Changing a minibinder against an Ap4A hydrolase, step by step

The starting design was a 65-residue minibinder that laid two helices against a diadenosine tetraphosphate (Ap4A) hydrolase of the HIT family, from Streptosporangiales.

The target sequence: MCENTTFFVRHDNYPSAPGHVELVPKRHIESFFDLTDQELTDFYALLLQARKILVEEYDPPHGYTIGVNEGRAAGRSIDHLHVHLIPRYFGDVDDPRGGIRQATPNWDPDSWR

The starting binder: MLSPRERRLRYVRQMIRFLKAGIADAKLYASNPDYADYEAEAEGIPNQQRKLRRYEREEQRLLAQ

Predicted structure:
Amino acid sequence: MCENTTFFVRHDNYPSAPGHVELVPKRHIESFFDLTDQELTDFYALLLQARKILVEEYDPPHGYTIGVNEGRAAGRSIDHLHVHLIPRYFGDVDDPRGGIRQATPNWDPDSWR
Amino acid sequence: MLSPRERRLRYVRQMIRFLKAGIADAKLYASNPDYADYEAEAEGIPNQQRKLRRYEREEQRLLAQ
Repeated sequence: MCENTTFFVRHDNYPSAPGHVELVPKRHIESFFDLTDQELTDFYALLLQARKILVEEYDPPHGYTIGVNEGRAAGRSIDHLHVHLIPRYFGDVDDPRGGIRQATPNWDPDSWR
Repeated sequence: MLSPRERRLRYVRQMIRFLKAGIADAKLYASNPDYADYEAEAEGIPNQQRKLRRYEREEQRLLAQ
């Protein structure tokens, strides 16, 4: 899809939404916390570029879920860092309240109004 | 202004388009021995194809309404 000096964008192999891509560092690093300053700068620049491409190629998303499954306890399946960019559209789930909390312990929609 | 059916149909069609592009990319990487780190690409293609067929069936159901 697109790339810069230290990161590239690829299709997610198990996409949960149209336009679900991953931003992946070219250097083999496992942890988001191990990014260099340059890599962090390049990551954000590429994130903006990827969002622009998604808006050009798909109906403009109504929002985004952006995140990292850091560590096996958070559901990491591959030991190379990948940052998810997931376009969101009104109605794509019945109740979007809580966002990423819906995938974590003790989520309770009744406490979230 | 789109109805709920029309909004779902547009969403489903975008998912179909995205899955087709992703499957094409996965097949390309799986056919290149220099991408051995992506050998799981070939193993995941049947799952992506099953998901694509499910969305294609949903598209047909929505078109038939």

The binder's first helix lay along the target loop running from Pro15 to His20, presenting Tyr11, Gln14, Met15, Phe18 and Leu19 to it. Nearby, binder Arg10 and Arg17 reached the target's Glu57 to Asp59 stretch, while the second helix met target Arg10, Asn13 and Pro15.

All structures and effects described here are a model's predictions, plausible but never measured. Each step changed the best design so far, called the parent, and changes always name binder residues.

The first step was D37G, and here the change kept predicted binding about steady. Neither aspartate nor glycine at this position, in the loop between the binder's helices, held a lasting contact with the target. The parent stayed.

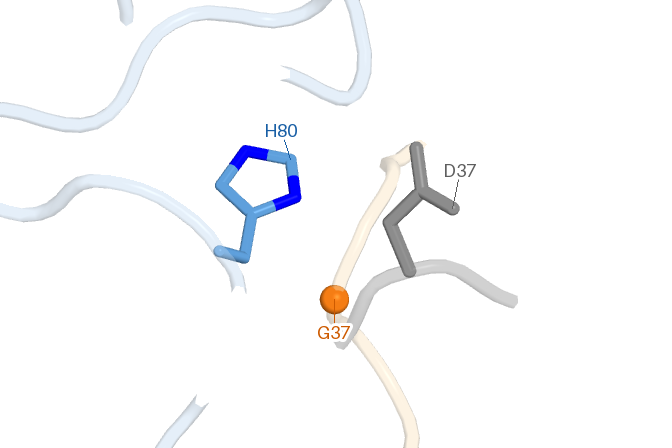
D37G near target His80, with the old binder overlaid on the new pose; in close-ups the old side chain is gray, the new one orange and target residues blue. Dashes in these pictures mark polar contacts in a single prediction; the discussion ignores those that don't recur across predictions.

What happened to modelled binding with Y11E was that it more or less stayed put. The tyrosine had rested against target Pro18, Tyr89 and Asp92, whereas glutamate only grazed Pro18, and binder Glu41 now sat near the like charge of target Asp79. The contacts do not explain why this cost so little. Tyrosine was retained.

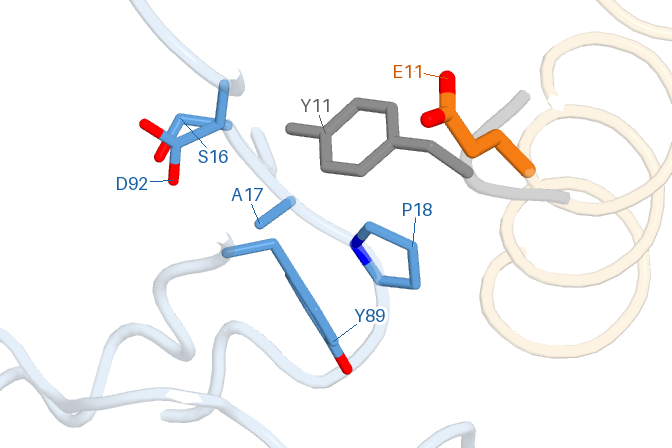
Y11E with target Ser16, Ala17, Pro18, Tyr89 and Asp92.

Predicted engagement of the target by the N47I and K51Q variant intensified. Binder Asn47 had only brushed target Tyr14, but isoleucine settled against both Asn13 and Tyr14. Glutamine at 51 also leaned on Tyr14, replacing the lysine's hydrogen bond to the target Pro15 backbone. Covering that aromatic residue may have outweighed the loss of hydrogen bonds, including those from binder Gln14 and Asp25, though neither change can be credited alone. This became the parent.

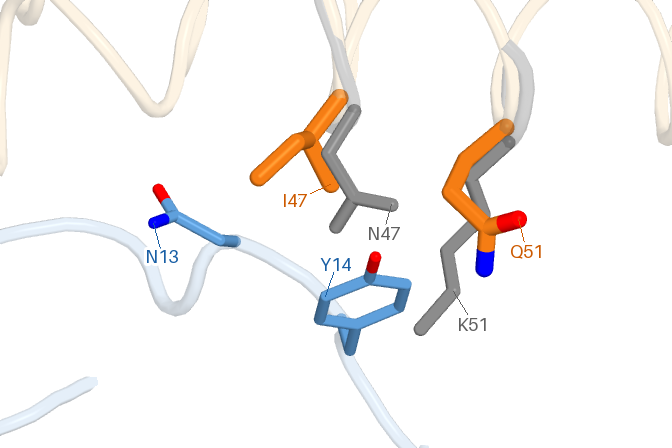
N47I and K51Q by target Asn13 and Tyr14, with the old binder overlaid on the new pose.

Next came G22S, D25H and E41Q, which together lowered predicted binding. In the parent, Gly22 and Asp25 lay by target His11, Asp25 hydrogen-bonded to the target Met1 backbone, and Glu41 formed a salt bridge with target Arg10. The variant could not be placed reliably, so crowding near His11 and the missing charge pair are only possible causes. The changes were dropped.

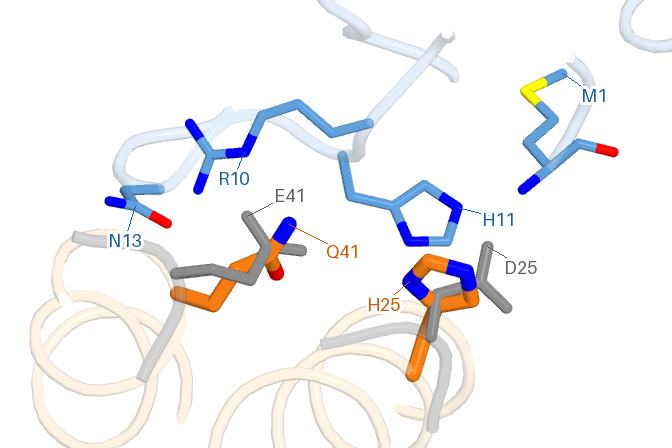
D25H and E41Q with target Met1, Arg10, His11 and Asn13.

With F18Y, I47V and Q48K, computed binding went down sharply. Binder Phe18 had nestled among target His11, Pro15, Pro18, Gly19, His20, Val21 and Tyr58, a snug site that may have no room for a hydroxyl. Binder Ile47 and Gln48 had both touched target Asn13, the latter with a hydrogen bond. No dependable pose emerged, and any of the changes could have contributed. The parent stood.

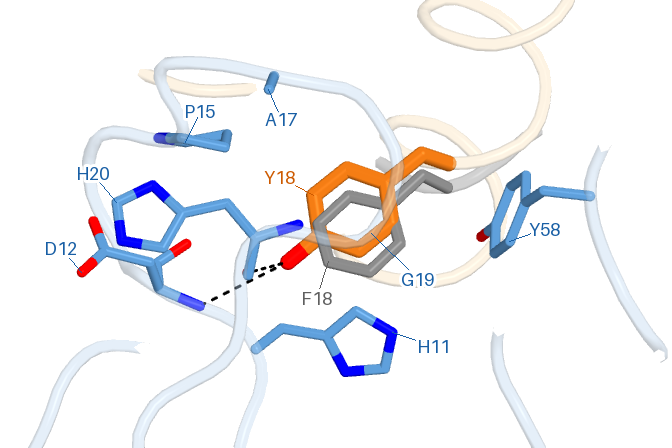
F18Y among target His11, Pro15, Gly19, His20 and Tyr58.

Modelled engagement by the R17K, Y35F and Q51M variant persisted about unchanged. Lysine did what arginine had done, donating a hydrogen bond to the target Glu57 backbone and lying against Tyr58. Phenylalanine at 35 kept target Phe8 but lost Lys26 and, lacking a hydroxyl, the bond to Glu3. Methionine at 51 added contact with target Pro15, and binder Gln14 regained its bond to the target Asp59 backbone. Gains and losses may have cancelled, and nothing was carried forward.

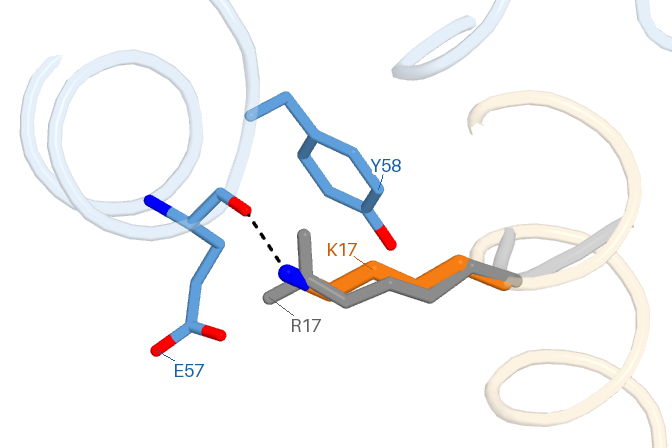
R17K beside target Glu57 and Tyr58.

Here D37A kept expected binding roughly steady. The aspartate had skimmed target Phe8 and Val24, and alanine skimmed His28 and His80 instead. Such glancing contacts probably counted for little, and the parent was kept.

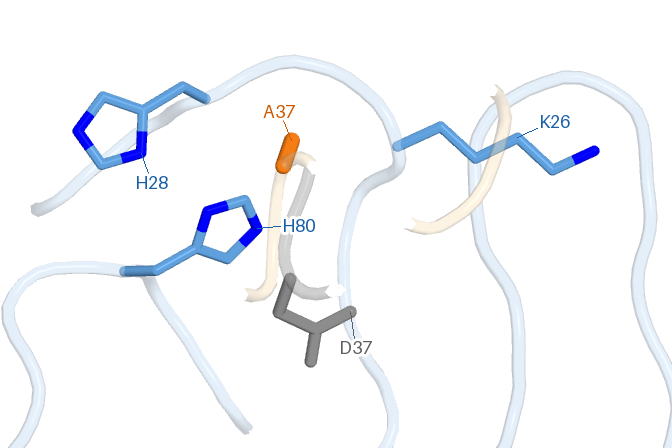
D37A near target Lys26, His28 and His80, with the old binder overlaid on the new pose.

What happened to predicted binding with Q51K was that it went down. Restoring the original lysine removed the glutamine that lay against target Tyr14 and left the binder's placement uncertain. This suggests that binder Gln51 was contributing, at least alongside Ile47, perhaps because an uncharged side chain is easier to bury there. Glutamine stayed.

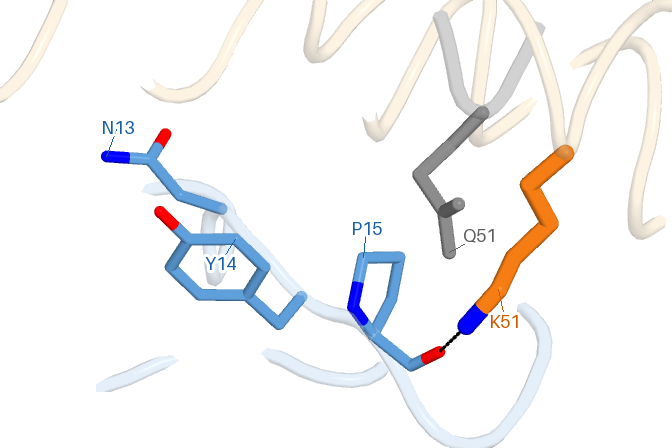
Q51K with target Asn13, Tyr14 and Pro15.

Computed engagement by the M15I and R17A variant waned. The flexible methionine had spanned target Pro15, Ala17 and Pro18, while the shorter, branched isoleucine reached only Pro18. Alanine at 17 gave up target Glu57 and Tyr58, and binder Tyr35 lost its bond to target Glu3. Both changes thinned the interface, and neither was kept.

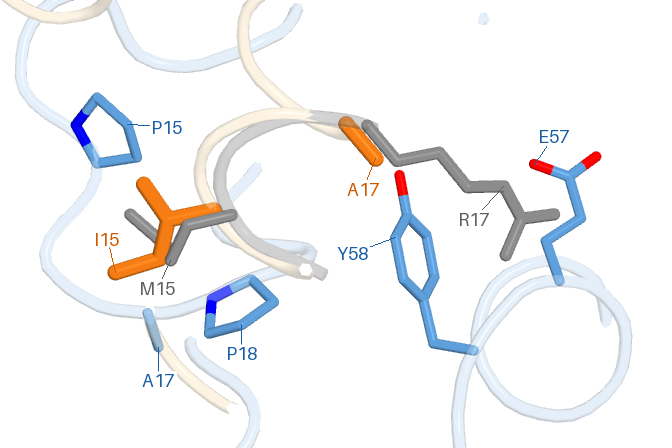
M15I and R17A with target Pro15, Ala17, Pro18, Glu57 and Tyr58.

The following step combined F18R, Q48N and Q51Y, and here the changes lowered modelled binding steeply. Arginine brought a charge to the position where phenylalanine had filled the pocket by target Pro18, Val21 and Tyr58, and burying a charge is usually costly. The other changes replaced the glutamines facing target Asn13 and Tyr14. Without a trustworthy pose, the blame could not be divided. The parent was unchanged.

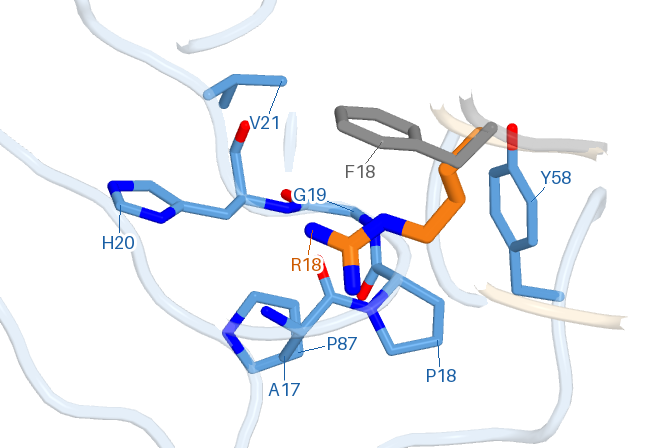
F18R with target Pro18, Gly19, His20, Val21 and Tyr58, the variant overlaid on the parent's pose.

With A21H, A36E and G44N, expected binding went down. Histidine, like the alanine before it, only brushed target His11 and Tyr58, and glutamate made faint contact with target Lys26, His28 and His80. Asparagine gained a firmer seat on target Asn13, and binder Gln14 reconnected with target Asp59. These contacts leave the decline unexplained. The set was discarded.

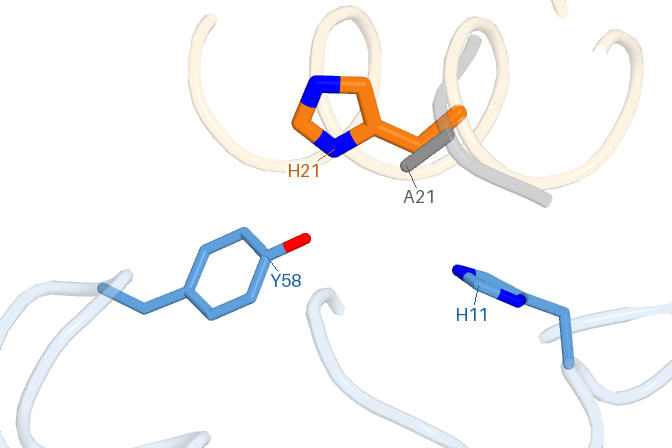
A21H beside target His11 and Tyr58.

Predicted engagement of the target by the Y11W variant intensified greatly. In the parent, tyrosine had bonded to the target Ser16 backbone and rested on Ala17 and Pro18. Tryptophan gave up the bond but kept both resting places and extended to target Tyr89. Its larger ring system probably covered this mostly nonpolar patch more fully. Elsewhere, binder Gln14 regained its hold on target Asp59, and binder Ala36 formed a backbone-to-backbone hydrogen bond with target Lys26. This became the parent.

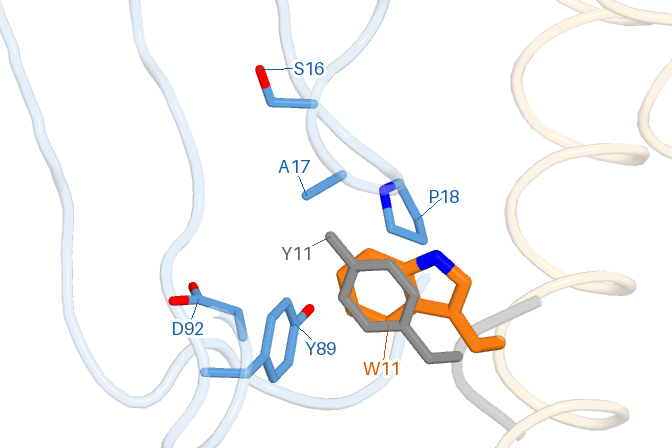
Y11W with target Ser16, Ala17, Pro18, Tyr89 and Asp92.

Here R17A, now on its own, lowered computed binding severely. Arginine had held target Glu57 through both a backbone hydrogen bond and a salt bridge, while lying along Tyr58. Alanine was too short to keep any of this, and binder Asp25 and Tyr29 also lost their bonds to the target Met1 backbone. Since lysine had been tolerated earlier, the position seemed to need a long, positively charged side chain. The change was dropped.

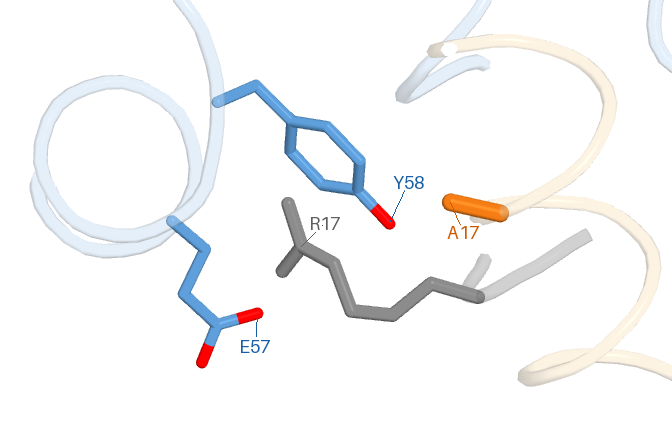
R17A beside target Glu57 and Tyr58.

What happened to predicted binding with R17K, D37G and E41F was that it went up. Lysine kept the bond to the target Glu57 backbone and the contact with Tyr58, though not the salt bridge. Glycine surrendered the hydrogen bonds that binder Asp37 had by now formed with target His28 and His80. Phenylalanine at 41 traded a salt bridge with target Arg10 for packing against both Phe8 and Arg10, while the backbone of binder Ala40 bonded to that arginine. An aromatic ring suits such neighbors and may have repaid the lost polar contacts, but its share was not isolated. All three changes entered the new parent.

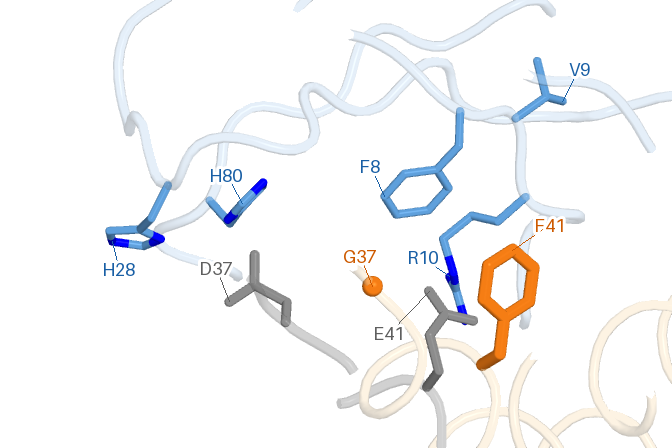
E41F and D37G with target Phe8, Val9, Arg10, His28 and His80.

Modelled engagement by the W11V, K17F and F18H variant waned drastically. Valine merely grazed target Pro18, leaving Ala17 and Tyr89 behind. Phenylalanine at 17 still lay on target Tyr58 but could not bond to Glu57. Histidine at 18 made new hydrogen bonds to target Tyr58 and the Gly19 and His20 backbones, yet lost packing against Pro18, His20 and Val21. The added polar contacts apparently could not make up for the combined losses, and the parent remained.

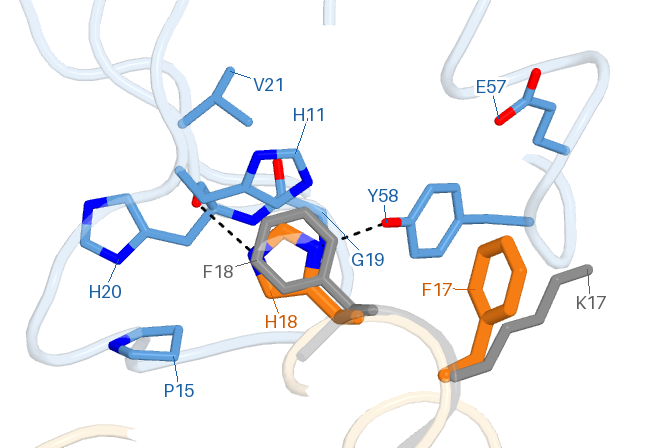
F18H and K17F with target His11, Pro15, Gly19, His20, Val21, Glu57 and Tyr58.

Here Q14I lowered expected binding by a wide margin. Glutamine had touched target Pro18 and bonded to the Asp59 backbone. Isoleucine pressed against target Pro18, Tyr58, Asp59 and Tyr89, but its side chain cannot hydrogen-bond. Farther away, binder Ala36, Ala40 and Ile47 lost their contacts with target Lys26, Arg10 and Asn13, respectively. An earlier parent had managed without the Asp59 bond, so the branched side chain may also have nudged the binder out of position. Glutamine was retained.

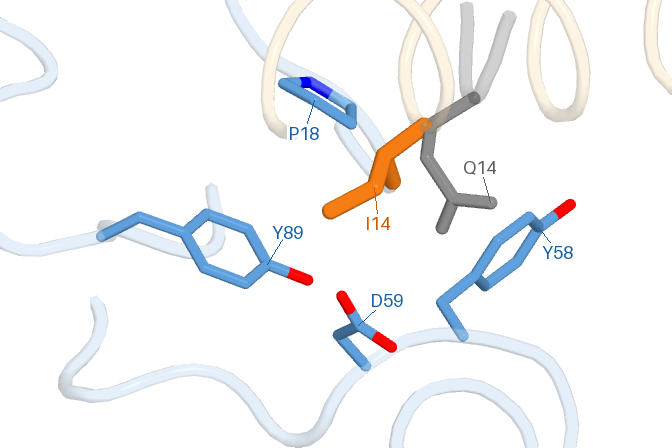
Q14I with target Pro18, Tyr58, Asp59 and Tyr89.

With M15Q, computed binding went down a long way. Methionine had covered the nonpolar surface of target Pro15, Ala17 and Pro18. Glutamine is similar in length, but its amide probably found no partner there to replace water. The variant had no reliable placement to confirm this, and it was set aside.

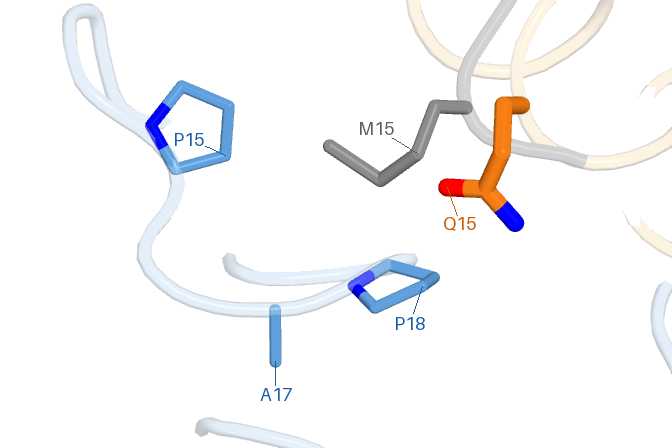
M15Q beside target Pro15, Ala17 and Pro18.

Predicted engagement by the F18P variant waned sharply, and its position on the target was left in doubt. Phenylalanine had filled the pocket between target His11, the Pro15 to Val21 stretch and Tyr58, with its backbone bonded to His11. Proline is too small for that space and, lacking a backbone amide hydrogen, probably distorted the first helix as well. The parent was kept.

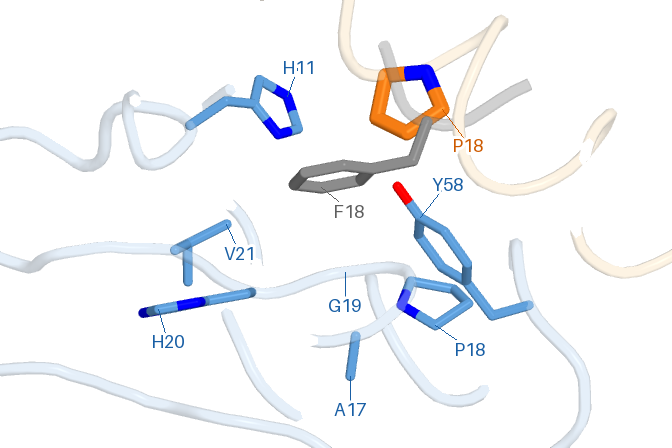
F18P among target His11, Ala17, Pro18, Gly19, His20, Val21 and Tyr58.

The best design overall carried Y11W, R17K, D37G, E41F, N47I and K51Q. Its predicted binding was far better than that of the starting design, and its interface was modelled with confidence.

The final binder: MLSPRERRLRWVRQMIKFLKAGIADAKLYASNPDYAGYEAFAEGIPIQQRQLRRYEREEQRLLAQ

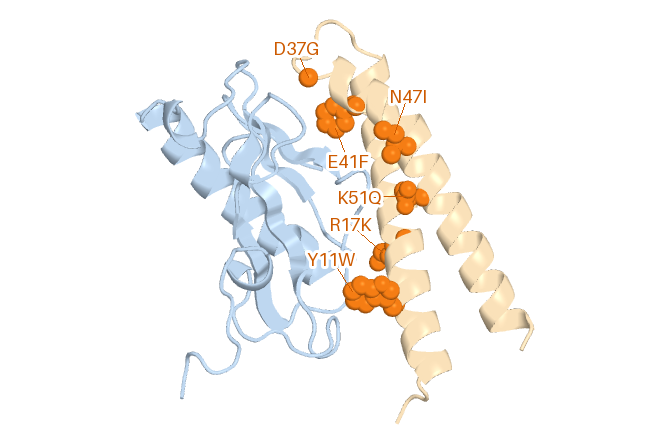
The final complex, with the target in pale blue, the binder in pale orange and side chains that differ from the start as orange spheres.

Against this target, the predictions favor a first helix that covers the target's Pro15 to His20 loop with large nonpolar side chains: phenylalanine at binder position 18 for the pocket, methionine at 15 across the prolines, and tryptophan at 11 reaching target Tyr89. Beside these, they favor glutamine at 14 and arginine or lysine at 17, which can bond to the target backbone at Asp59 and Glu57.

On the second helix, they favor isoleucine at 47 with an uncharged residue such as glutamine at 51, both against target Tyr14, while binder Gln48 meets target Asn13. Phenylalanine at 41 appears to suit target Phe8 and Arg10, though it was only tried with other changes, and loop position 37 is forgiving. The predictions argue against a short side chain at 17, isoleucine at 14, a polar residue at 15 and lysine at 51 alongside Ile47. They also argue for leaving binder Phe18 alone, since every variant that replaced it, singly or in company, fared far worse.